Client: The target is the Mannose-6-phosphate isomerase type II C-terminal domain-containing protein, or possibly one domain of it, and the binder is a nanobody. How does the starting design sit?
Target: MQNLNEEVIRPWGSYYNIQGDNNSGYKVKKLIISTGKRISLQSHKKRSEHWIIIKGTAKIRLGDDYHILNKNQSIYVPCGVLHRIENIGNENVEIIEVQVGSYLGEDDIERFHDDFDRT
Starting nanobody: QVQLVESGGGLVQAGGSLRLSCAASGSTFSIGTAGWYRQAPGKQREVVATSYSLGITDYADSVKGRFTISRDNDKNTVDLQMNNLKPEDTADYYCRAPFILGGNVLEPYWGQGTQVTVSS

The predicted pose of the binder on its target:
């Protein structure tokens, strides 16, 4: 069970679960990515994601395409598409992530490359 | 629908220069991360130069120092200045970029291409 508004620590930074649950059809998170860190290259089978950059400069991989986004920019991550966020700036990257899908559990993840050797 | 349209291709002698232009048709959208690609007969399409946001650019090793990618936000264009052209630069050249609407990065599109032929 995930507690809302409680910080979850990760090797790349942290996130908060703000609203929604695994079966509500949506979930809202805030991601905080430390300078020089990136999340794993990953995909999800049962959800899509919408990302809004609220702080910092992020290099985003989406499939085979790359984007550099900063505050007030947004991007859609389709279900099944490889994606990654990397903080290339000198301050934390903060992103509001809205997940939409039939199942939103943290176990719906396939990692293809992880700087921290997580499965 | 908004389209990317390339122009500026043609026949040029080795050592010469050409300027390719990639323009978005329509005025509502801006161009996001834009790349110039090329495909020579019988070869795979390869990236030549990329213009990211914030003035960040990247180039294939084969064109560094000879090609310059630039953008003009007022004209909504991304140009490729090609100097000191060589016969091996002969290819169809394509622009690829997503459009941006209100800060939202949309799906990328390919242009139709423009032919560059460099004679020796």
């Amino acid at each position: 069970m995930q507690n809302l508004n409680e910080e979850v620590i990760r090797p790349w930074g942290s996130y908060y679960n703000i609203q929604g649950d695994n079966n509500s059809g949506y979930k809202v998170k805030k991601l905080i990515i430390s300078t020089g860190k990136r999340i794993s290259l990953q995909s999800h089978k049962k959800r899509s994601e919408h990302w809004i950059i609220i702080k910092g400069t992020a290099k985003i991989r989406l499939g085979d395409d790359y984007h550099i986004l900063n505050k007030n920019q947004s991007i859609y991550v389709p279900c099944g598409v490889l994606h990654r966020i990397e903080n290339i700036g000198n301050e934390n990257v903060e992103i509001i992530e809205v997940q939409v899908g039939s199942y939103l559990g943290e176990d719906d993840i396939e990692r293809f490359h992880d700087d921290f050797d997580r499965t | 629908q908004v389209q990317l349209v390339e122009s500026g291709g043609g026949l040029v002698q080795a050592g010469g220069s050409l300027r390719l232009s990639c323009a978005a048709s329509g005025s509502t959208f801006s161009i996001g991360t834009a790349g110039w690609y090329r495909q020579a007969p019988g070869k795979q399409r390869e990236v030549v130069a990329t213009s990211y946001s914030l003035g960040i650019t990247d180039y294939a090793d084969s064109v560094k120092g000879r090609f310059t990618i630039s953008r003009d936000n007022d004209k909504n264009t991304v140009d490729l200045q090609m100097n000191n052209l060589k016969p091996e630069d002969t290819a169809d050249y394509y622009c690829r970029a997503p459009f941006i609407l209100g800060g939202n990065v949309l799906e990328p599109y390919w242009g139709q291409g423009t032919q560059v032929t460099v004679s020796s």

Consultant: It is modeled against neighboring strands of the target, with CDR2 and CDR3 making the steady contacts. In CDR2, Y52 packs on target Y66 and I68, I56 also packs on I68, and the side chain of S53 hydrogen-bonds to the backbone of I68. In CDR3, R96 forms a salt bridge with target D65, P98 packs on H67, and V105 packs on L69 and I75. G103 and V105 each pair backbone to backbone with target S74, and N104 hydrogen-bonds to S74 as well. CDR1 has no steady contact. Binder numbers simply count along the chain, not by an antibody scheme. Structures and binding effects alike are computed estimates, and no experiment has tested them.

Client: Take S53E+R96Y first. Gain, loss or no change?

Consultant: Loss, and a large one by prediction; the starting design remains the parent. Before the change, S53 bonds to the backbone of target I68 and R96 pairs with the acid D65. With both replaced, the model no longer settles on a reliable way of docking, so there are no new contacts to read. A likely factor is charge: tyrosine cannot replace arginine's positive charge opposite D65. The two replacements came together, so their shares of the loss are unknown.

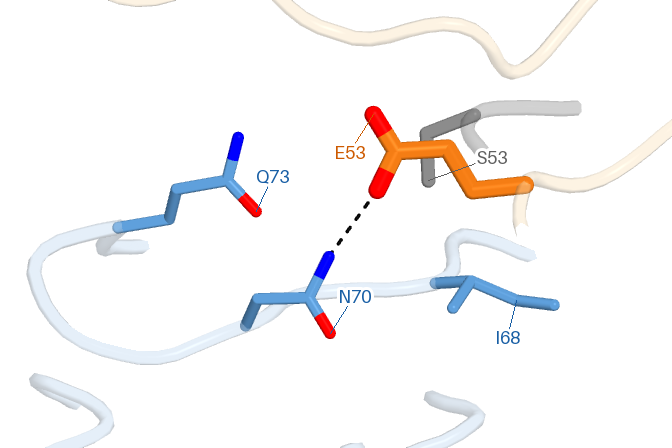
S53E in CDR2, with the old side chain in gray, the new one in orange and target residues I68, N70 and Q73 in blue. The close-ups each come from a single predicted structure, whose polar contacts are dashed; the text goes by what most predictions agree on, which may be fewer bonds.

Client: Does G103L strengthen or weaken the complex with the target?

Consultant: It weakens it severely, according to the predictions, and the parent stays as it was. G103 is a CDR3 residue whose backbone pairs with the backbone of target S74. Leucine could in principle keep that bond, yet the modeled complex loses its defined arrangement. Perhaps a bulky, greasy side chain is poorly suited to this spot beside a polar serine.

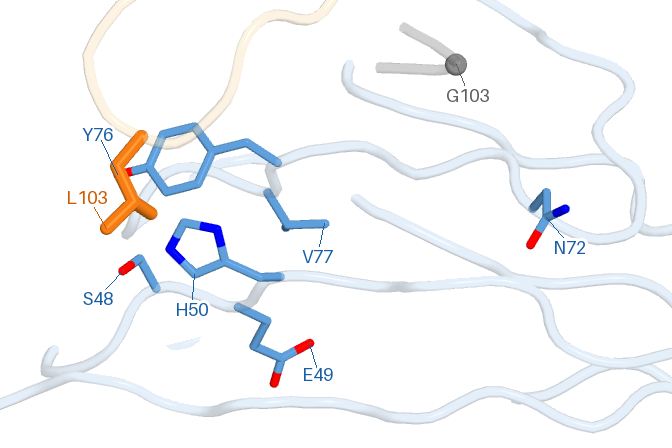
G103L in CDR3, with the variant laid onto the earlier design's pose, near target S48, E49, H50, N72, Y76 and V77.

Client: Would G32F tighten or loosen the grip on the target?

Consultant: Tighten it, by a large predicted margin, so this design becomes the parent. G32 lies in CDR1 and touches nothing steadily. F32 packs on target L69 and Q73, bringing CDR1 into the interface. Its neighbor T33 now packs on and hydrogen-bonds to target H67, and Y52 reaches H67 too. The probable reason is that a large aromatic ring covers greasy surface that glycine, with no side chain, leaves open.

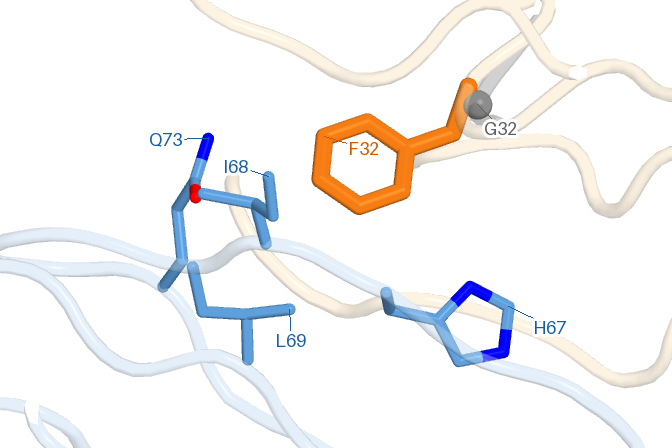
G32F in CDR1, with target residues H67, I68, L69 and Q73.

Client: Is the D58E+N104H variant worth synthesizing if my goal is tighter binding?

Consultant: Yes, likely worth it: binding is predicted to improve plainly, and both replacements carry forward in the new parent. D58, in CDR2, has no steady contact, whereas E58 forms a salt bridge with target K59. In CDR3, H104 keeps the hydrogen bond to S74 that N104 made and adds packing on I75. Y52 also comes to rest on K59. Glutamate's extra length may help its negative charge meet the lysine, but the predictions don't separate that benefit from the histidine's.

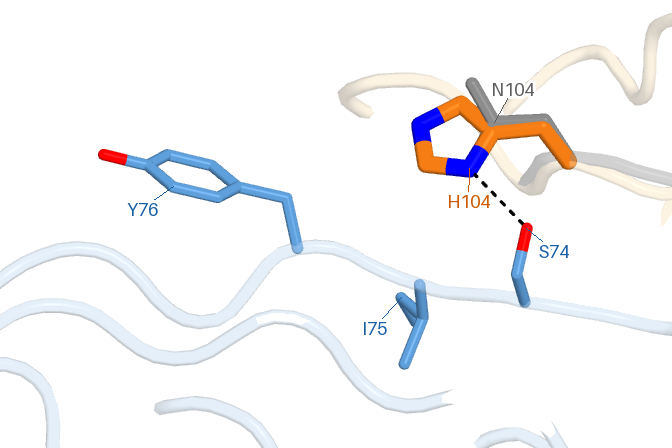
N104H in CDR3, with target residues S74, I75 and Y76.

Client: Gain, loss or no change from V105Y?

Consultant: Loss, again a large one in the predictions, and the parent is unchanged. V105 is a CDR3 residue that packs on target L69 and I75 while its backbone pairs with S74. With tyrosine there, no dependable docking emerges. Valine is small and greasy; tyrosine is much larger and carries a polar hydroxyl, so it may simply not fit the space valine fills.

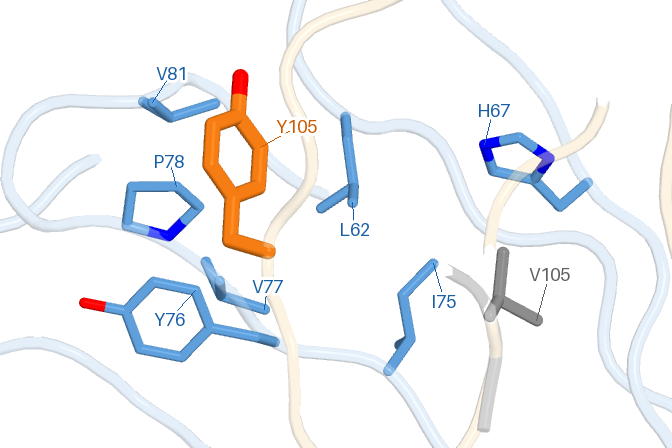
V105Y in CDR3, with the variant laid onto the earlier design's pose, near target L62, H67, I75, Y76, V77, P78 and V81.

Client: Does L54D+P98W+G103S+H104D strengthen or weaken the complex with the target?

Consultant: It is predicted to weaken it greatly, so the parent holds. L54 in CDR2 makes only light contact with target T57, I68 and N70. The other three are in CDR3: P98 packs on H67, G103 pairs with the backbone of S74, and H104 bonds to S74 and packs on I75. After the change the model offers no trustworthy placement for any of them. Two new acids and a much larger ring alter charge and size at once, and nothing here isolates the culprit.

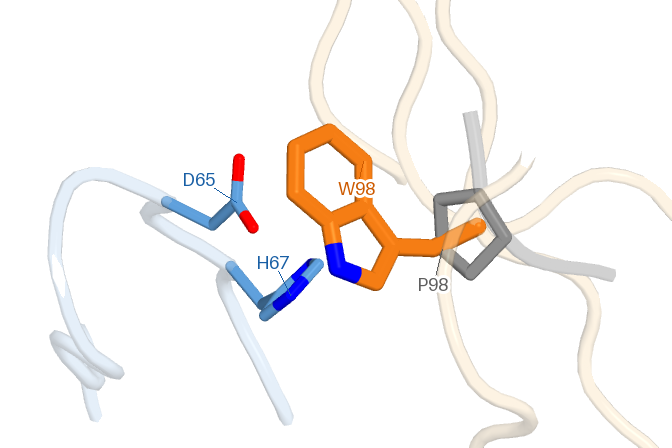
P98W in CDR3, with the variant laid onto the earlier design's pose, near target D65 and H67.

Client: Would Y52F tighten or loosen the grip on the target?

Consultant: Neither, likely; predicted binding is about the same, and the parent keeps its tyrosine. Y52 in CDR2 packs on target K59, Y66, H67 and I68, and F52 packs on the same four. The only difference is the lost hydroxyl, which made no listed hydrogen bond. That suggests the aromatic ring does the work here.

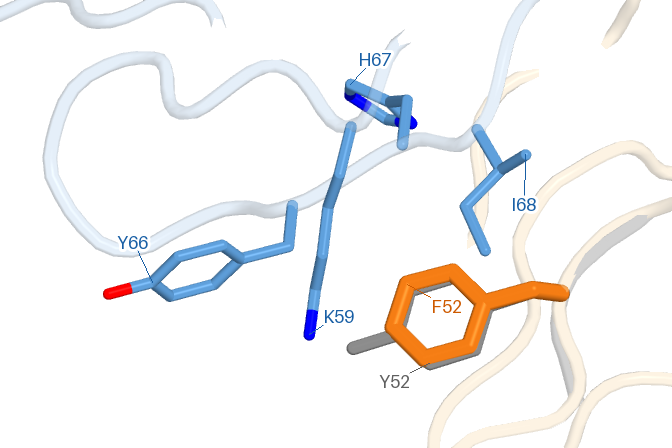
Y52F in CDR2, with target residues K59, Y66, H67 and I68.

Client: Is the G103N+E107P variant worth synthesizing if my goal is tighter binding?

Consultant: Probably not; binding looks unchanged in the predictions, and neither replacement is carried forward. N103 keeps the backbone pairing with target S74 and adds packing on N72 and Q73. Position 107, also in CDR3, has no steady contact before or after. Meanwhile I100 stops packing on Q73, which may offset what asparagine gains. Unlike leucine, the polar asparagine is at least accommodated at 103.

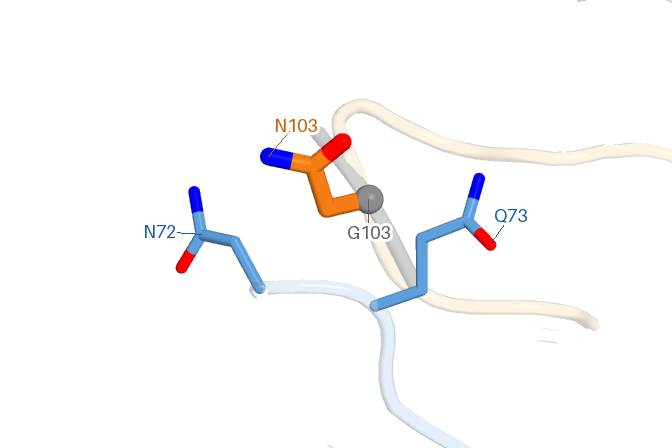
G103N in CDR3, with target residues N72 and Q73.

Client: Gain, loss or no change from L54G+E58D+I100T+H104N?

Consultant: Loss, with a large predicted drop, and the parent stands. In the parent, L54 is only lightly engaged, E58 holds target K59 by a salt bridge, I100 packs on Q73, and H104 bonds to S74 and packs on I75. With all four replaced, the docking becomes uncertain. Each new side chain is smaller than the one it replaces, so lost contact area is a plausible cause. D58 and N104 were both present in the starting design, which still docked, so neither is obviously ruinous alone.

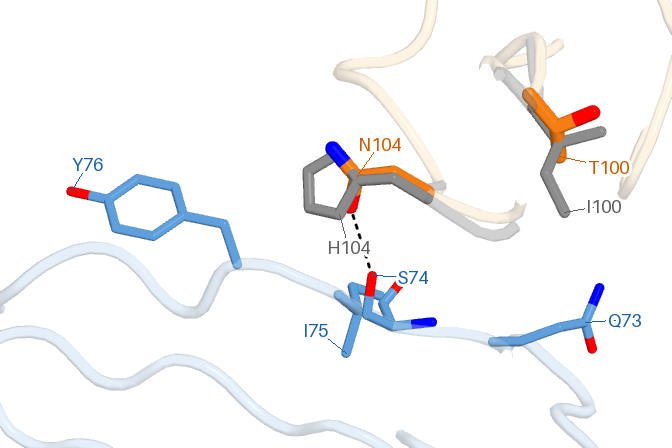
H104N and I100T in CDR3, with target residues Q73, S74, I75 and Y76.

Client: Does S30K+P98A+L101R+G103N strengthen or weaken the complex with the target?

Consultant: It strengthens it, a plain predicted improvement, and all four replacements enter the new parent. N103 again packs on target N72 and Q73 and keeps its backbone bond to S74. A98 only grazes H67, where P98 had packed. K30 in CDR1 and R101 in CDR3 make no steady contact. Elsewhere, F32 adds I68, V105 adds H67 and P108 adds D65, while Y52 lets go of K59 and I100 of Q73. The contacts don't show which replacement brings the benefit; a small rearrangement of the whole interface is the safest reading.

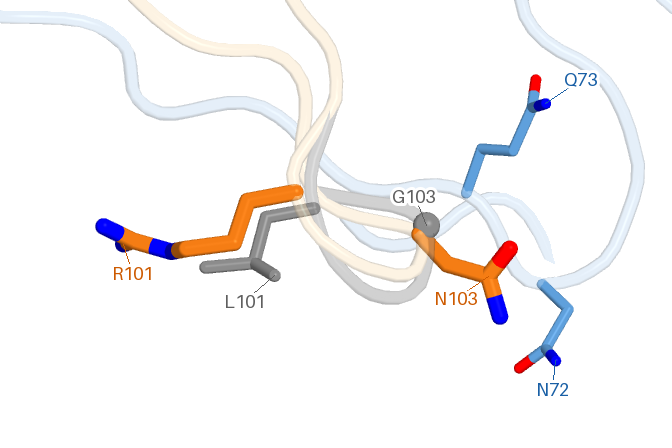
G103N and L101R in CDR3, with target residues N72 and Q73.

Client: Would Y52E tighten or loosen the grip on the target?

Consultant: Loosen it, by a wide margin in the predictions, so the parent keeps Y52. The tyrosine packs on target Y66, H67 and I68; glutamate retains only I68. L54 picks up some packing on I68, but V105 loses H67 and P108 loses D65. Since phenylalanine was tolerated here, the missing aromatic ring is the likely reason, and a negative charge is a poor substitute on this largely greasy and aromatic patch.

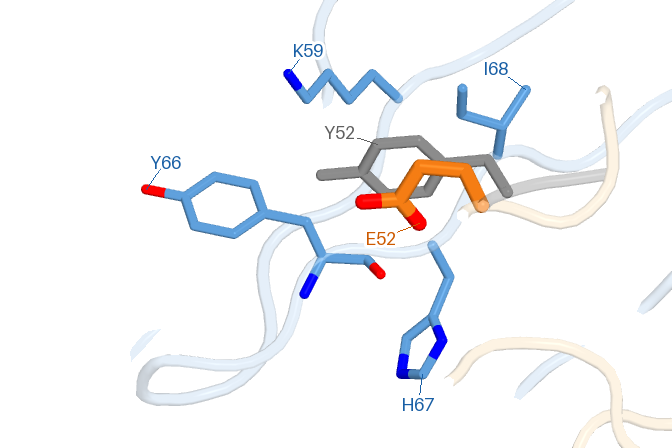
Y52E in CDR2, with target residues K59, Y66, H67 and I68.

Client: Is the T33A variant worth synthesizing if my goal is tighter binding?

Consultant: No, it probably binds worse; the predicted loss is plain, and the parent is kept. T33 in CDR1 hydrogen-bonds to target H67. Alanine has no hydroxyl to make that bond and hardly meets the histidine at all. Y52 also stops packing on H67. The lost hydrogen bond is the likeliest explanation.

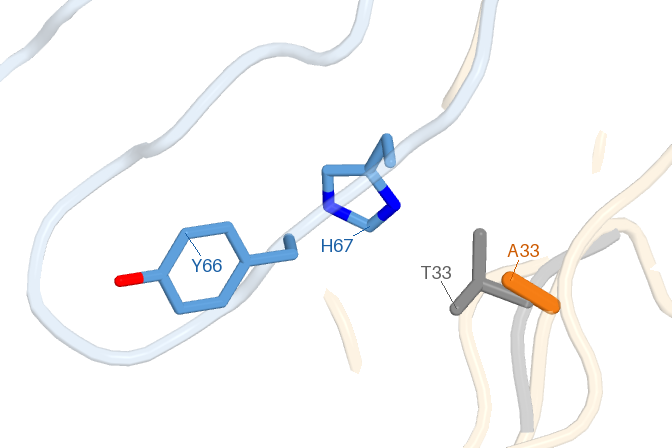
T33A in CDR1, with target residues Y66 and H67.

Client: Gain, loss or no change from F32Y+Y52K+I56L+R96K?

Consultant: Loss, and a large one as predicted; the parent does not change. The nanobody moves to another part of the target. Y32 now meets I9 and S14, K52 meets N5 and Y16, and L56 only brushes Y16. The parent's packing by F32, Y52 and I56 on the original site is gone, and K96 has no steady partner although R96 had D65. Lysine keeps the positive charge, so charge alone doesn't account for the result. With four replacements and a new pose, no single cause can be named.

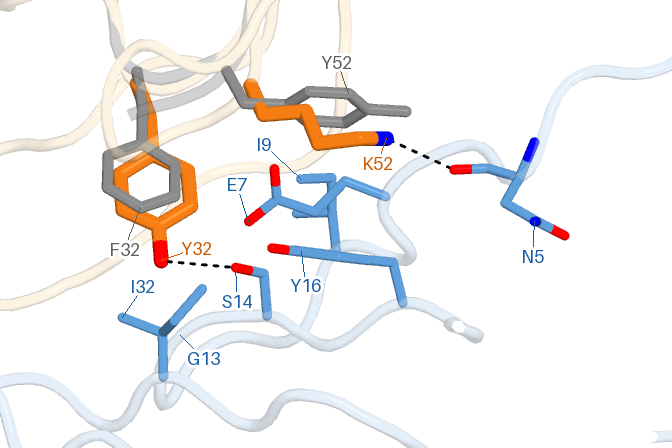
F32Y in CDR1 and Y52K in CDR2, with the old binder laid onto the new pose, near target N5, E7, I9, G13, S14, Y16 and I32.

Client: Does F32Q+A98V strengthen or weaken the complex with the target?

Consultant: It weakens it, with a large predicted loss, and the parent remains. F32 packs on target I68, L69 and Q73. Q32 instead hydrogen-bonds to the backbone of I68, without that packing. V98 does pack on H67, which A98 hardly touches, and I100 regains Q73, but V105 loses H67 and P108 loses D65. One polar bond probably doesn't repay the loss of a large aromatic surface, though the two replacements weren't separated.

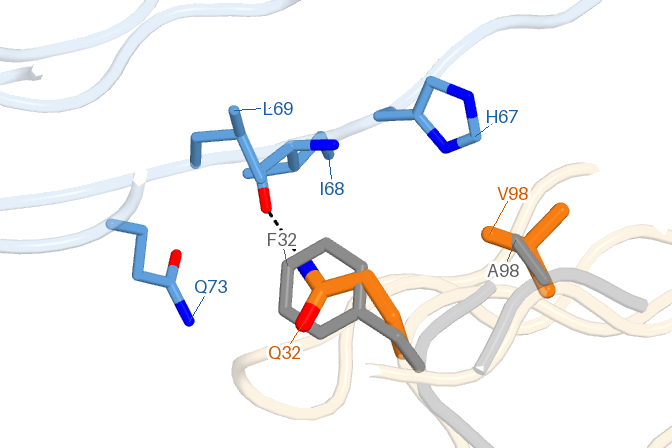
F32Q in CDR1 and A98V in CDR3, with target residues H67, I68, L69 and Q73.

Client: Would F32N+H104Q tighten or loosen the grip on the target?

Consultant: Loosen it, a plain loss by prediction, so both parent residues stay. N32 makes only slight contact with target H67, I68 and Q73, in place of the phenylalanine's firm packing. H104 bonds to both the side chain and backbone of S74 and packs on I75; Q104 merely skims S74. I100 regains Q73, which is evidently not enough. Both new residues lack an aromatic ring, a likely common weakness, but their separate costs are unknown.

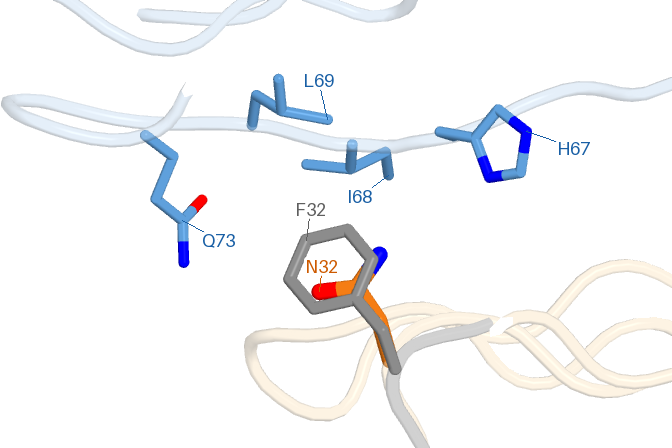
F32N in CDR1, with target residues H67, I68, L69 and Q73.

Client: Is the T33S variant worth synthesizing if my goal is tighter binding?

Consultant: Probably not; predicted binding looks unchanged, and the parent keeps threonine. S33 still hydrogen-bonds to target H67 and packs on it too. Serine retains the hydroxyl that alanine lacked and drops only a methyl group, which fits the idea that the hydroxyl is what counts at this position.

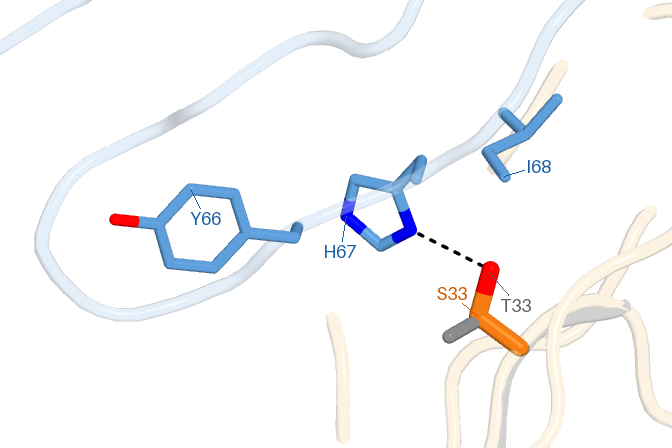
T33S in CDR1, with target residues H67, Y66 and I68.

Client: Gain, loss or no change from F32Y+R96Y?

Consultant: Loss, predicted to be large, with the parent left in place. Y32 still packs on target I68 and Q73 and gains hydrogen bonds to the I68 backbone and to Q73, but it no longer packs on L69. Y96 has no steady contact, so the salt bridge between R96 and D65 disappears, and P108 also leaves D65. The lost charge pair is the more visible damage, although F32Y alone remains untested.

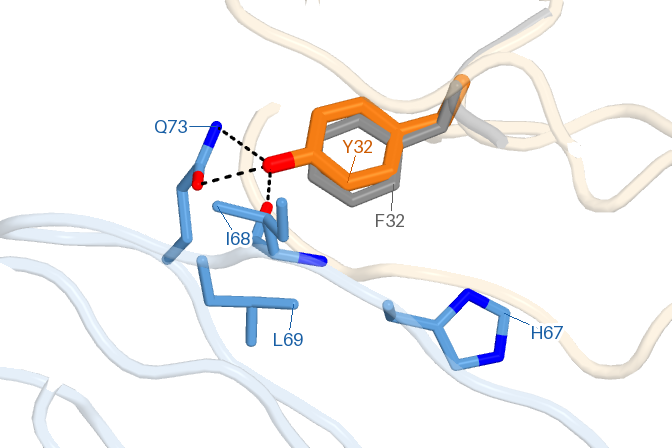
F32Y in CDR1, with target residues H67, I68, L69 and Q73.

Client: Does Y52N+N103Q strengthen or weaken the complex with the target?

Consultant: It weakens it heavily in the predictions, and the parent is retained. Q103 reproduces N103's contacts: packing on target N72 and Q73 and a backbone bond to S74. N52, however, keeps only I68 of the tyrosine's three partners. I56 loses I68, V105 loses H67 and P108 loses D65, while L54 gains I68. The contacts point toward the missing ring at 52, but the pair was not split.

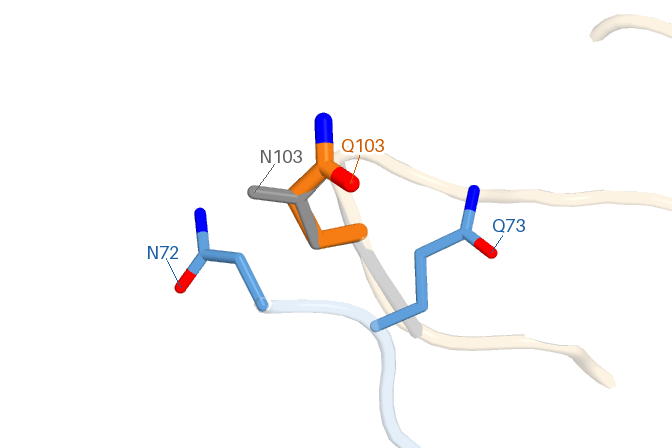
N103Q in CDR3, with target residues N72 and Q73.

Client: Which design stands as the overall best?

Consultant: The parent carrying S30K+G32F+D58E+P98A+L101R+G103N+N104H. Its predicted binding is far better than the starting design's, and its modeled interface is confident.
Final nanobody: QVQLVESGGGLVQAGGSLRLSCAASGSTFKIFTAGWYRQAPGKQREVVATSYSLGITEYADSVKGRFTISRDNDKNTVDLQMNNLKPEDTADYYCRAAFIRGNHVLEPYWGQGTQVTVSS

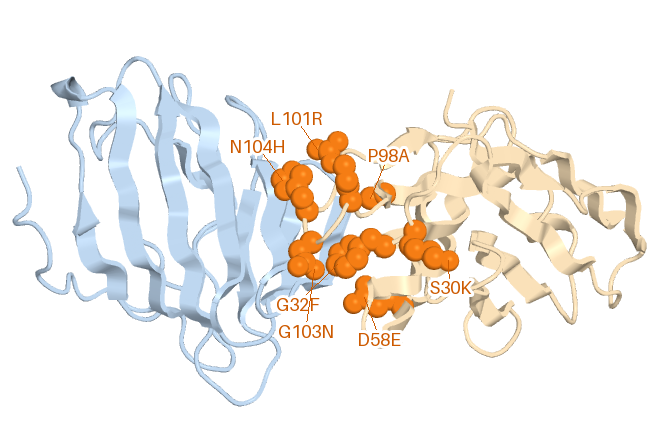
The whole final complex, with the target in pale blue, the binder in pale orange and the side chains that differ from the start as orange spheres.

Client: So what does this target want from a binder?

Consultant: The predictions favor aromatic side chains over the greasy strand surface. At 32, phenylalanine covers target I68, L69 and Q73; glycine leaves that area open, and the variants with asparagine, glutamine or tyrosine all fared worse, though always alongside other replacements. At 52, keep an aromatic ring against Y66, H67 and I68: tyrosine and phenylalanine look equivalent, while glutamate is clearly unfavorable.

Position 33 wants a small side chain with a hydroxyl for H67, so threonine or serine, not alanine. Keep R96 opposite D65; every variant without it lost ground, though never as a lone replacement. E58 opposite K59 is a promising second charge pair, with its own contribution unproven.

Along S74, keep the backbone pairing from 103 and 105. Avoid leucine at 103; asparagine is accommodated and reaches N72 and Q73. Keep the compact, greasy valine at 105, where tyrosine is predicted to be harmful. Histidine at 104 suits both S74 and I75, but its separate value is unsettled. S53 and I56 also meet I68, and their replacements were tried only in combinations, so leaving them alone is the cautious choice.